A minibinder against an archaeal NifU C-terminal domain protein

The target is an archaeal NIF system FeS cluster assembly NifU C-terminal domain-containing protein, or one domain of it: MVDKQVILDSVGPVQAILDAHDGIVNVLDTTDGVIMISLEGGCTGCSATPMTAMQIYYSLMKLEEVNDVIFANGELPAYMRSFIDDKLNIEQE

The starting binder is a three-helix design of 90 residues: SKEFKEAAKEFQKIFNEAFKKYPSMSKKNKKALMKIYDDFSDDFIKVLKEHHKEEEKHGHELSDEEEDKFMKKLMDLMLDSIDKLKKILQ

A model of the two together, with the target as the first chain:
């Protein structure tokens, strides 16, 4: 089971963005290395929210203990997830 | 500020367009988009960390002038990325 504190520490840079806009990263579940995230708050007119989900996904998927990351409210659209997946594949090579 | 919010809206719009087009981009443009994204993400986080550090030193009370300086740095990063993305999307 992945420790929630390790997850929160890994998203620290993203939390700095959210703090500026009163946003919150919630870690809802970590069972079997499947990390369930919800994002609360944030500036509606700010561009950070889509980038925030991408950065969280990227940071967490690099951890060996993490098998998947799921955004409970659909904060990470499939086309953005695919971009990060390709980035991760390129970096492994 | 109003200028920052307008830049942020354009930034979000053009990045979303770029990410939607990414699978059909040339190899050269895929590489360029990834570099633009990486550079922006790193620089934006650095500026936010500097801002947070300054707030801690001043007990969370920065002057309007100091706040404007940080907002301008963030806006310039977004505008630079917008310009680079427009070249790829044309």

The site is largely helical. Binder Phe11, Phe15 and Phe40 rest on target Met51, while binder Phe19 and Tyr37 together cover a hydrophobic patch of target Met51, Met54, Tyr79, Met80, Phe83 and Ile84. Binder Phe44 and Leu48 reach target Ile17. Binder Tyr22 and Ser41 hydrogen-bond to target Asp86 and Gln55 respectively, and binder Asp38 forms a salt bridge with target Lys87.

All structures and binding effects here are computed predictions, not experimental findings. Mutations are always in the binder, and each variant is compared with its parent, the best design up to that point.

The first variant tries Met34 to Lys, Asp38 to Thr, Ile45 to Leu and Met78 to Tyr; predicted binding drops. The binder adopts a different pose. Met34 lies against target Phe83, Lys87 and Ile90, whereas Lys34 ends up on target Ala20, and Thr38 loses the salt bridge. Giving up both a nonpolar contact and a complementary charge near target Lys87 may dislodge the second helix. The starting design remains the parent.

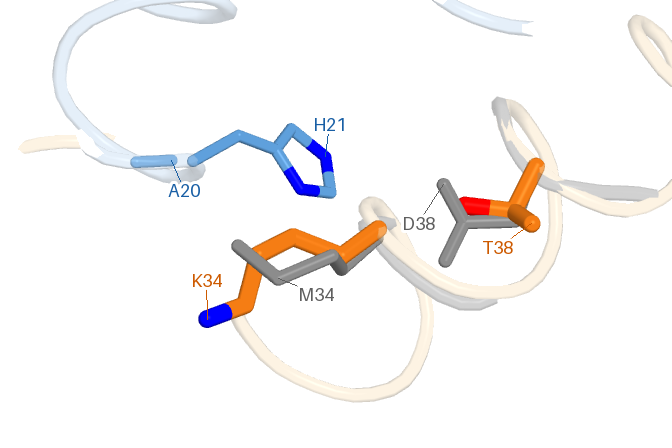
Met34 to Lys and Asp38 to Thr near target Ala20 and His21, with the old binder laid onto the new pose, old side chains gray, new ones orange and target residues blue. These views use one predicted model apiece and draw its polar contacts as dashes; the text follows the consensus of the predictions, so the two can differ.

Where Gln12 to Phe and Phe40 to Leu are made, predicted affinity is roughly preserved. The pose again differs, with position 12 leaving target Ser47 for target Gln55 and Tyr58. Leu40 still meets target Met51, as another hydrophobic side chain reasonably might. The arrangement offers no clear advantage and is not kept.

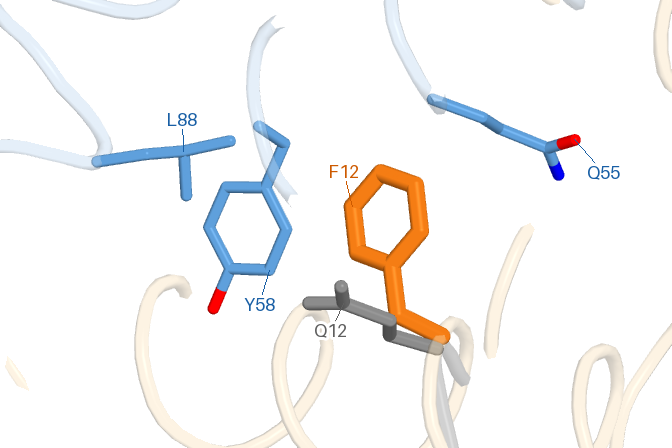
Gln12 to Phe near target Gln55, Tyr58 and Leu88, with the old binder laid onto the new pose.

The combination of Ala8 to Glu, Lys27 to Arg, Tyr37 to Phe and Leu48 to Ala is predicted to be favorable for binding. Glu8 settles against the target loop at Cys46 and Ser47, which alanine only grazes. Phe37 keeps the tyrosine's partners and adds target Lys87, so a ring without a hydroxyl may suit this mostly nonpolar patch better. Ala48 retains target Ile17, Arg27 makes no lasting contact, and Asp38 now sits near the like charge of target Glu91. No single mutation can be credited, and all four pass into the new parent.

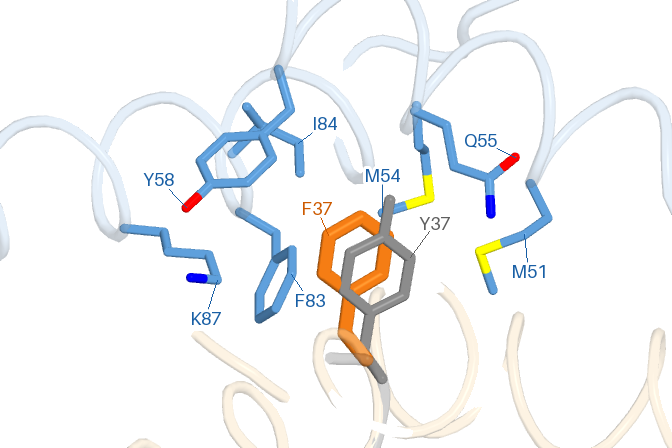
Tyr37 to Phe among target Met51, Met54, Phe83, Ile84 and Lys87.

Should Phe11 to Asp, Gln12 to Arg, Leu33 to Met and Phe40 to His be adopted, the target is expected to be held far more weakly. No reliable pose emerges. Two phenyl rings that meet target Met51 in the starting design become charged or polar groups, which probably make poor neighbors for methionine. The parent stands.

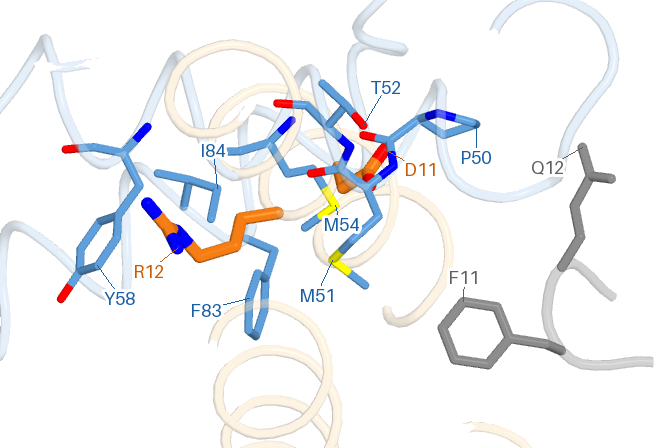
Gln12 to Arg and Phe11 to Asp, laid onto the parent's pose near target Pro50, Met51 and Met54.

For Phe11 to Gln, Tyr22 to Ile, Phe44 to Arg and Met71 to Pro, the computed verdict is strongly destabilizing for binding. Gln11 has no stable partner, and Ile22 keeps target Phe83 but cannot hydrogen-bond to target Asp86. Arg44 stays on target Ile17 and gains hydrogen bonds to target Thr52 and Gln55, yet these do not rescue the variant. Pro71, away from the target, may also disrupt the third helix.

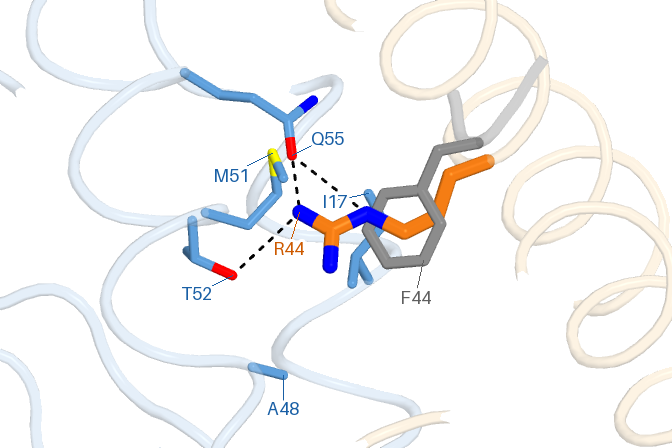
Phe44 to Arg beside target Ile17, Thr52 and Gln55.

When Tyr22 to Ser, Phe37 to Met, Ile45 to Ala and His51 to Ala are applied, modelled binding weakens sharply. The binder cannot be placed with confidence. In the parent, Tyr22 and Phe37 both lie on target Phe83 and Ile45 meets target Pro13, so the loss of aromatic and aliphatic surface is a plausible cause.

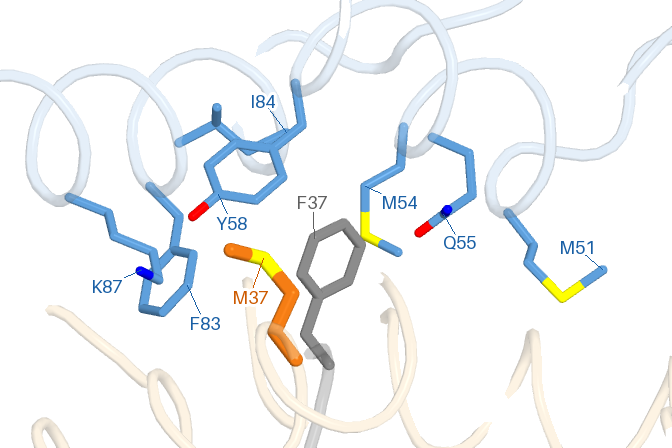
Phe37 to Met among target Met51, Met54, Phe83 and Ile84.

The next variant tries Gln12 to Thr, Phe19 to Tyr, Ser41 to Ile and Ile45 to His; predicted binding falls steeply. Tyr19 keeps most of the phenylalanine's partners but loses target Met80, and Thr12 leaves target Ser47. Ile41 gives up the hydrogen bond to target Gln55, although His45 supplies another and binder Asn16 bonds to target Tyr79. The new polar contacts apparently fail to repay the disturbed packing.

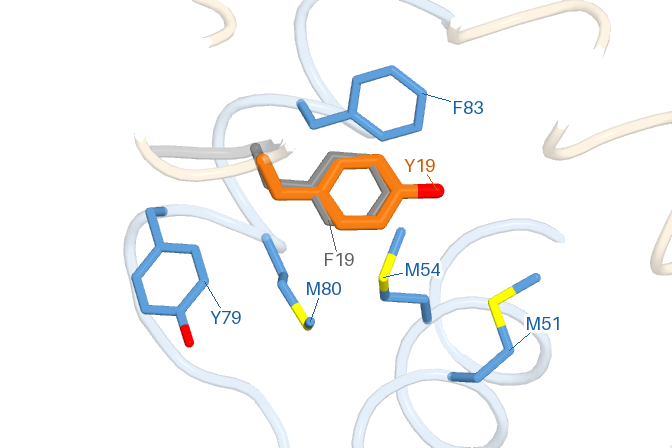
Phe19 to Tyr beside target Met54, Tyr79, Met80 and Phe83.

Where Phe15 to Met and Leu33 to Lys are made, computed affinity plunges. No dependable complex is found. Leu33 normally rests on target Phe83, where lysine may pay a price for burying its charge. Replacing the ring at position 15, which starts out against target Met51, could contribute as well.

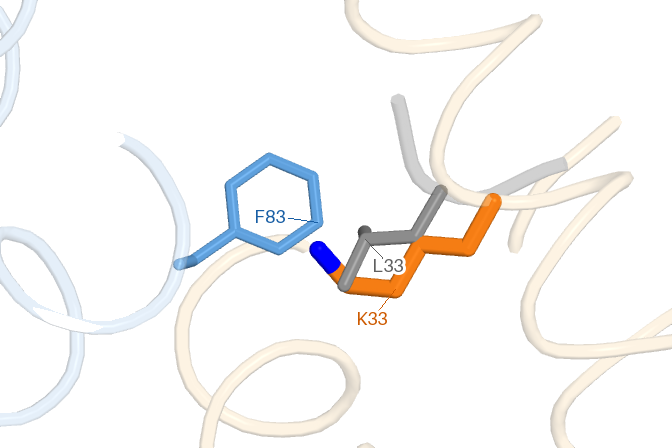
Leu33 to Lys beside target Phe83.

Together, Phe11 to Trp, Phe37 to Pro, Asp38 to Arg and Phe70 to Leu are predicted to be highly unfavorable for binding. The pose is uncertain, but the parent suggests reasons. Proline removes the ring at 37 and may kink the second helix, while Arg38 would face target Lys87 with a like charge where aspartate forms a salt bridge.

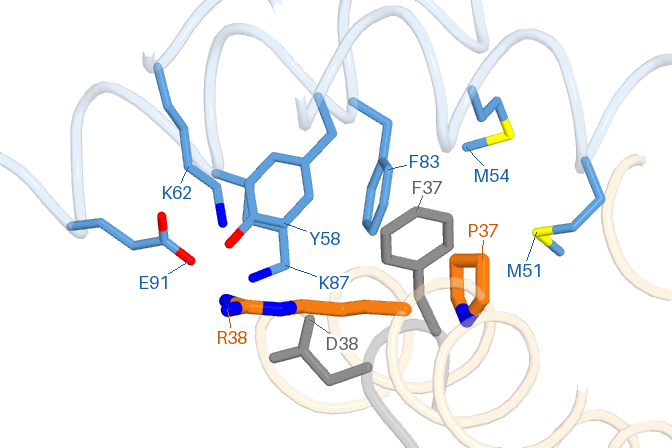
Phe37 to Pro and Asp38 to Arg, laid onto the parent's pose near target Met54, Phe83, Lys87 and Glu91.

Should Glu8 to His and Leu33 to Ala be adopted, a much weaker hold on the target is predicted. The binder finds no convincing placement. Alanine is probably too short to reach target Phe83 as leucine does, and histidine may fit the loop at target Cys46 and Ser47 less well than glutamate. The two effects cannot be separated.

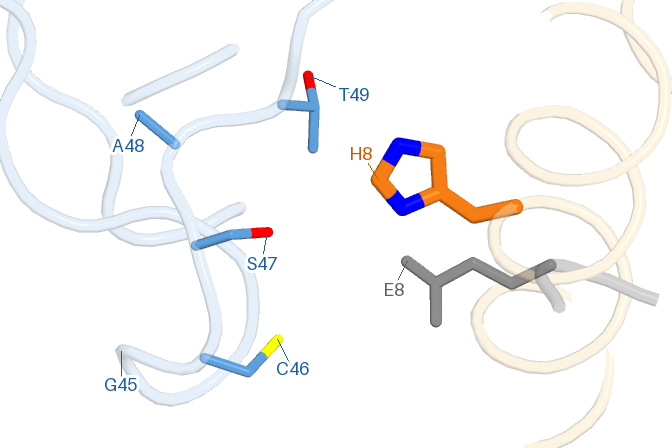
Glu8 to His beside target Cys46, Ser47 and Ala48.

For Phe37 to Leu with Phe44 to Tyr, the predicted verdict is severely destabilizing for binding. There is no trustworthy pose to inspect. Leucine is hydrophobic but may lack the broad, flat face needed to span target Met51, Met54 and Phe83. The hydroxyl added near target Ile17 could also carry a cost.

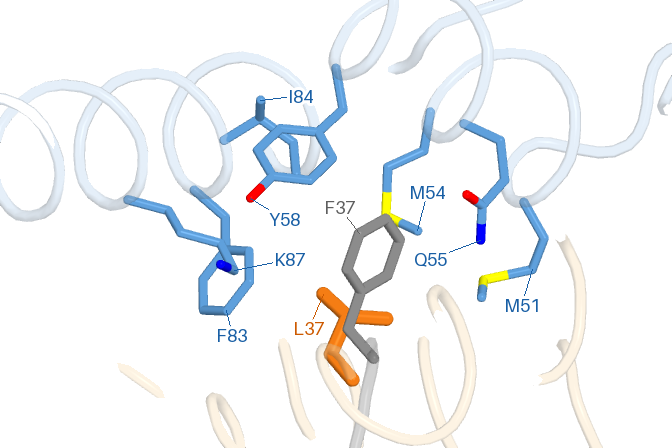
Phe37 to Leu among target Met51, Met54, Phe83 and Ile84.

When Glu8 to Ser and Phe37 to Asp are applied, binding is expected to weaken greatly. The pose shifts, and Ser8 only brushes target Ser47 and Ala48. Asp37 keeps target Phe83 and forms a salt bridge with target Lys87, but loses target Met51, Met54 and Ile84. An ion pair seems a poor exchange for that hydrophobic cover.

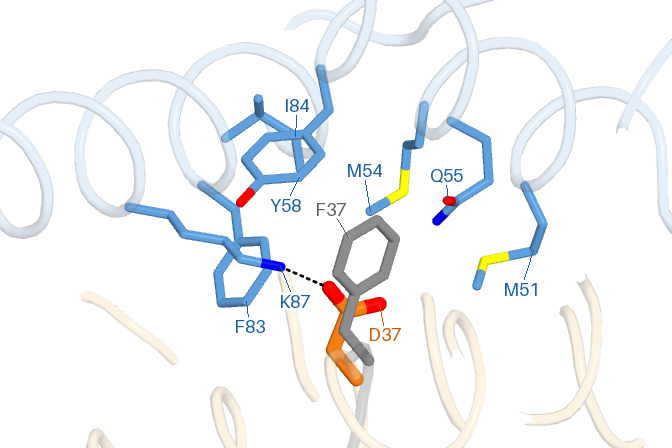
Phe37 to Asp with target Met51, Met54, Phe83 and Lys87.

Another variant tries Glu8 to Met, Leu33 to Tyr, Phe37 to Ile and Ser41 to His; modelled binding drops heavily. Its placement is unresolved. Branched isoleucine may not reproduce the ring at 37, while the bulkier Tyr33 and His41 could crowd target Phe83 and Gln55. The parent is still the design that introduced Phe37.

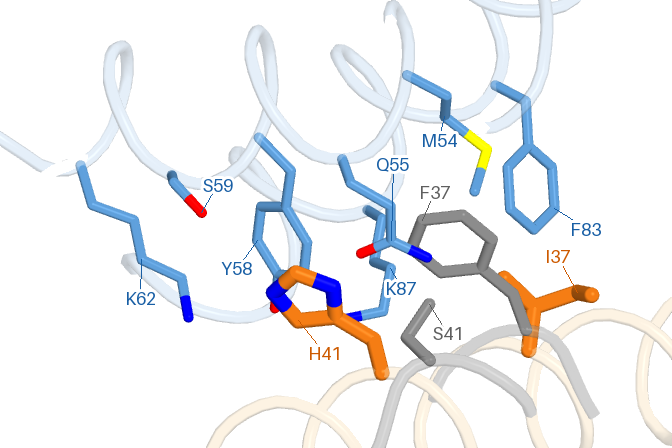
Phe37 to Ile and Ser41 to His near target Met54, Gln55, Tyr58 and Phe83.

Where Phe44 to Glu and Lys49 to Gln are made, predicted affinity climbs. Glu44 maintains the contact with target Ile17 and adds a hydrogen bond to target Gln55, while Gln49 retreats to a glancing contact with target Pro13. A nonpolar stem with a polar tip plausibly suits this mixed surface. Arg44 makes similar contacts in an earlier, much poorer variant, so such contacts alone do not ensure a gain. Both mutations are carried forward.

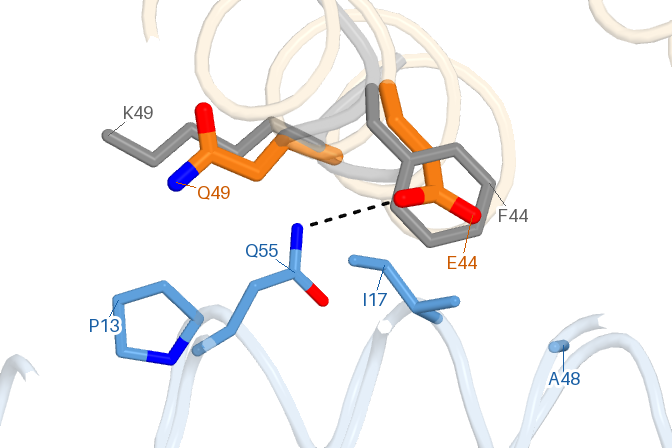
Phe44 to Glu and Lys49 to Gln near target Pro13, Ile17 and Gln55.

The set Phe4 to Tyr, Gln12 to Leu, Met34 to Ile and His52 to Lys is predicted to be about neutral for binding. Ile34 keeps target Phe83 and Lys87 but loses target Ile90, while Lys52 gains a salt bridge with target Asp19. Tyr4 and Leu12 only skim the target. Gains and losses may cancel, and the parent is retained.

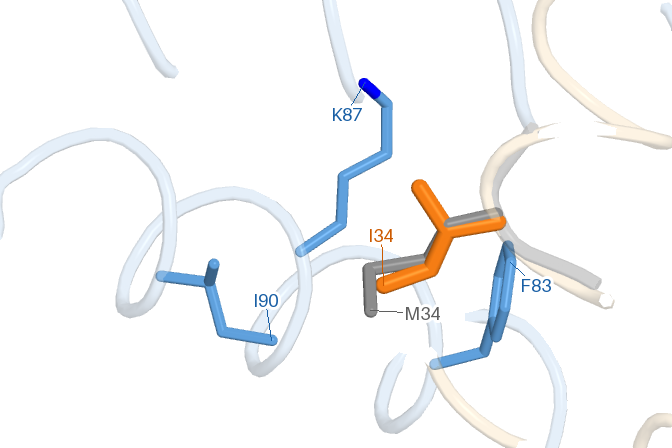
Met34 to Ile beside target Phe83, Lys87 and Ile90.

Should Glu50 to Asp, His51 to Arg, Asp64 to Lys and Leu74 to Ala be adopted, the target is expected to be held more tightly. The longer Arg51 reaches target Ala20, where histidine has no consistent partner. The other three make no regular contact before or after, and binder Glu8 loses a hydrogen bond to target Ser47, so the contacts explain the gain only in part. This variant becomes the parent.

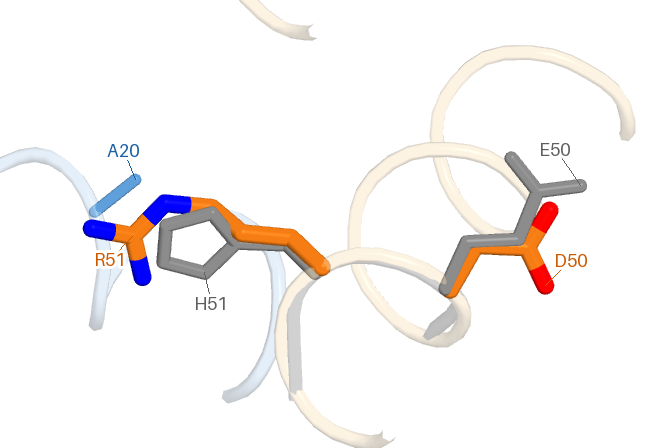
His51 to Arg and Glu50 to Asp with target Ala20.

For Glu8 to Asn, Phe19 to Glu, Leu33 to Met and Ile45 to Leu, the computed verdict is strongly destabilizing for binding. No well-defined complex results. Phe19 nestles among target Met54, Tyr79, Met80 and Phe83, and burying a carboxylate there is a likely liability, though this variant does not isolate it.

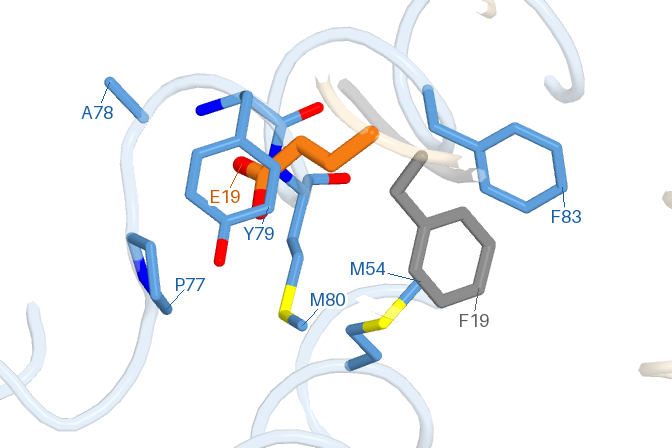
Phe19 to Glu, laid onto the parent's pose among target Met54, Tyr79, Met80 and Phe83.

When Phe19 to Tyr, Phe37 to Val, Phe40 to Val and Arg51 to Ser are applied, predicted binding weakens drastically. The pose is again in doubt. The two valines would withdraw much of the cover from target Met51, and serine is probably too short to reach target Ala20. None of these mutations is kept.

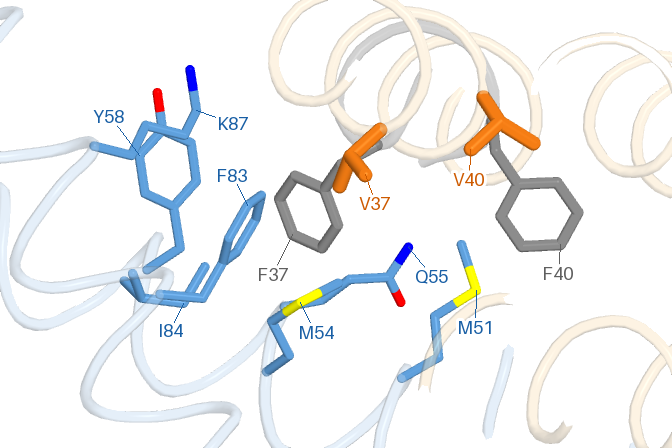
Phe37 to Val and Phe40 to Val near target Met51, Met54 and Phe83.

A further variant tries Met34 to Ile and His52 to Lys on their own; predicted binding holds about steady. As before, Ile34 loses target Ile90 and Lys52 pairs with target Asp19. The repeat suggests either an even trade or two small effects, and the parent is unchanged.

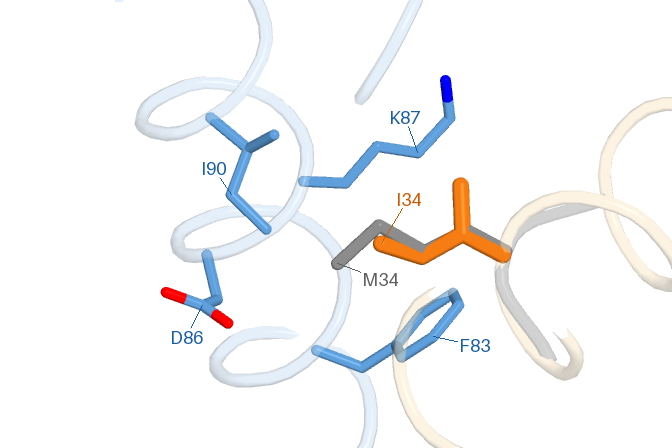
Met34 to Ile beside target Phe83, Asp86, Lys87 and Ile90.

The best design overall is therefore the one carrying Glu8, Arg27, Phe37, Glu44, Ala48, Gln49, Asp50, Arg51, Lys64 and Ala74. It is predicted to bind far better than the starting binder, and its interface is modelled with confidence.

Its sequence is: SKEFKEAEKEFQKIFNEAFKKYPSMSRKNKKALMKIFDDFSDDEIKVAQDRHKEEEKHGHELSKEEEDKFMKKAMDLMLDSIDKLKKILQ

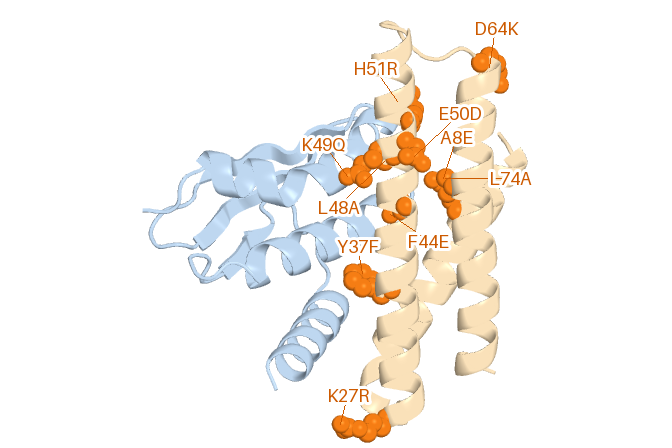
The whole final complex, with the target pale blue, the binder pale orange and side chains that differ from the start as orange spheres.

The predictions favor a binder that covers the target's methionine-rich patch and its Phe83 with aromatic and other nonpolar side chains. Binder Phe19 and Phe37 carry this core, supported by Tyr22, Leu33, Met34 and Phe40. Every variant replacing Phe19, Tyr22, Leu33 or Phe37 fares far worse, as do those replacing Phe11 or Phe15, though always alongside other mutations. Hydrophobic substitutes appear tolerable at 34 and, in a different pose, at 40.

Around the core, the favored design offers hydrogen bonds from Tyr22 to target Asp86 and from Ser41 and Glu44 to target Gln55, with an acid at 38 facing target Lys87. Binder Ile45, the small Ala48 and the long Arg51 extend the interface along target Pro13, Ala16, Ile17 and Ala20. The predictions argue against placing charge in the core, shrinking its rings, putting proline in the helices, or relying on a new hydrogen bond or salt bridge to make up for lost hydrophobic packing.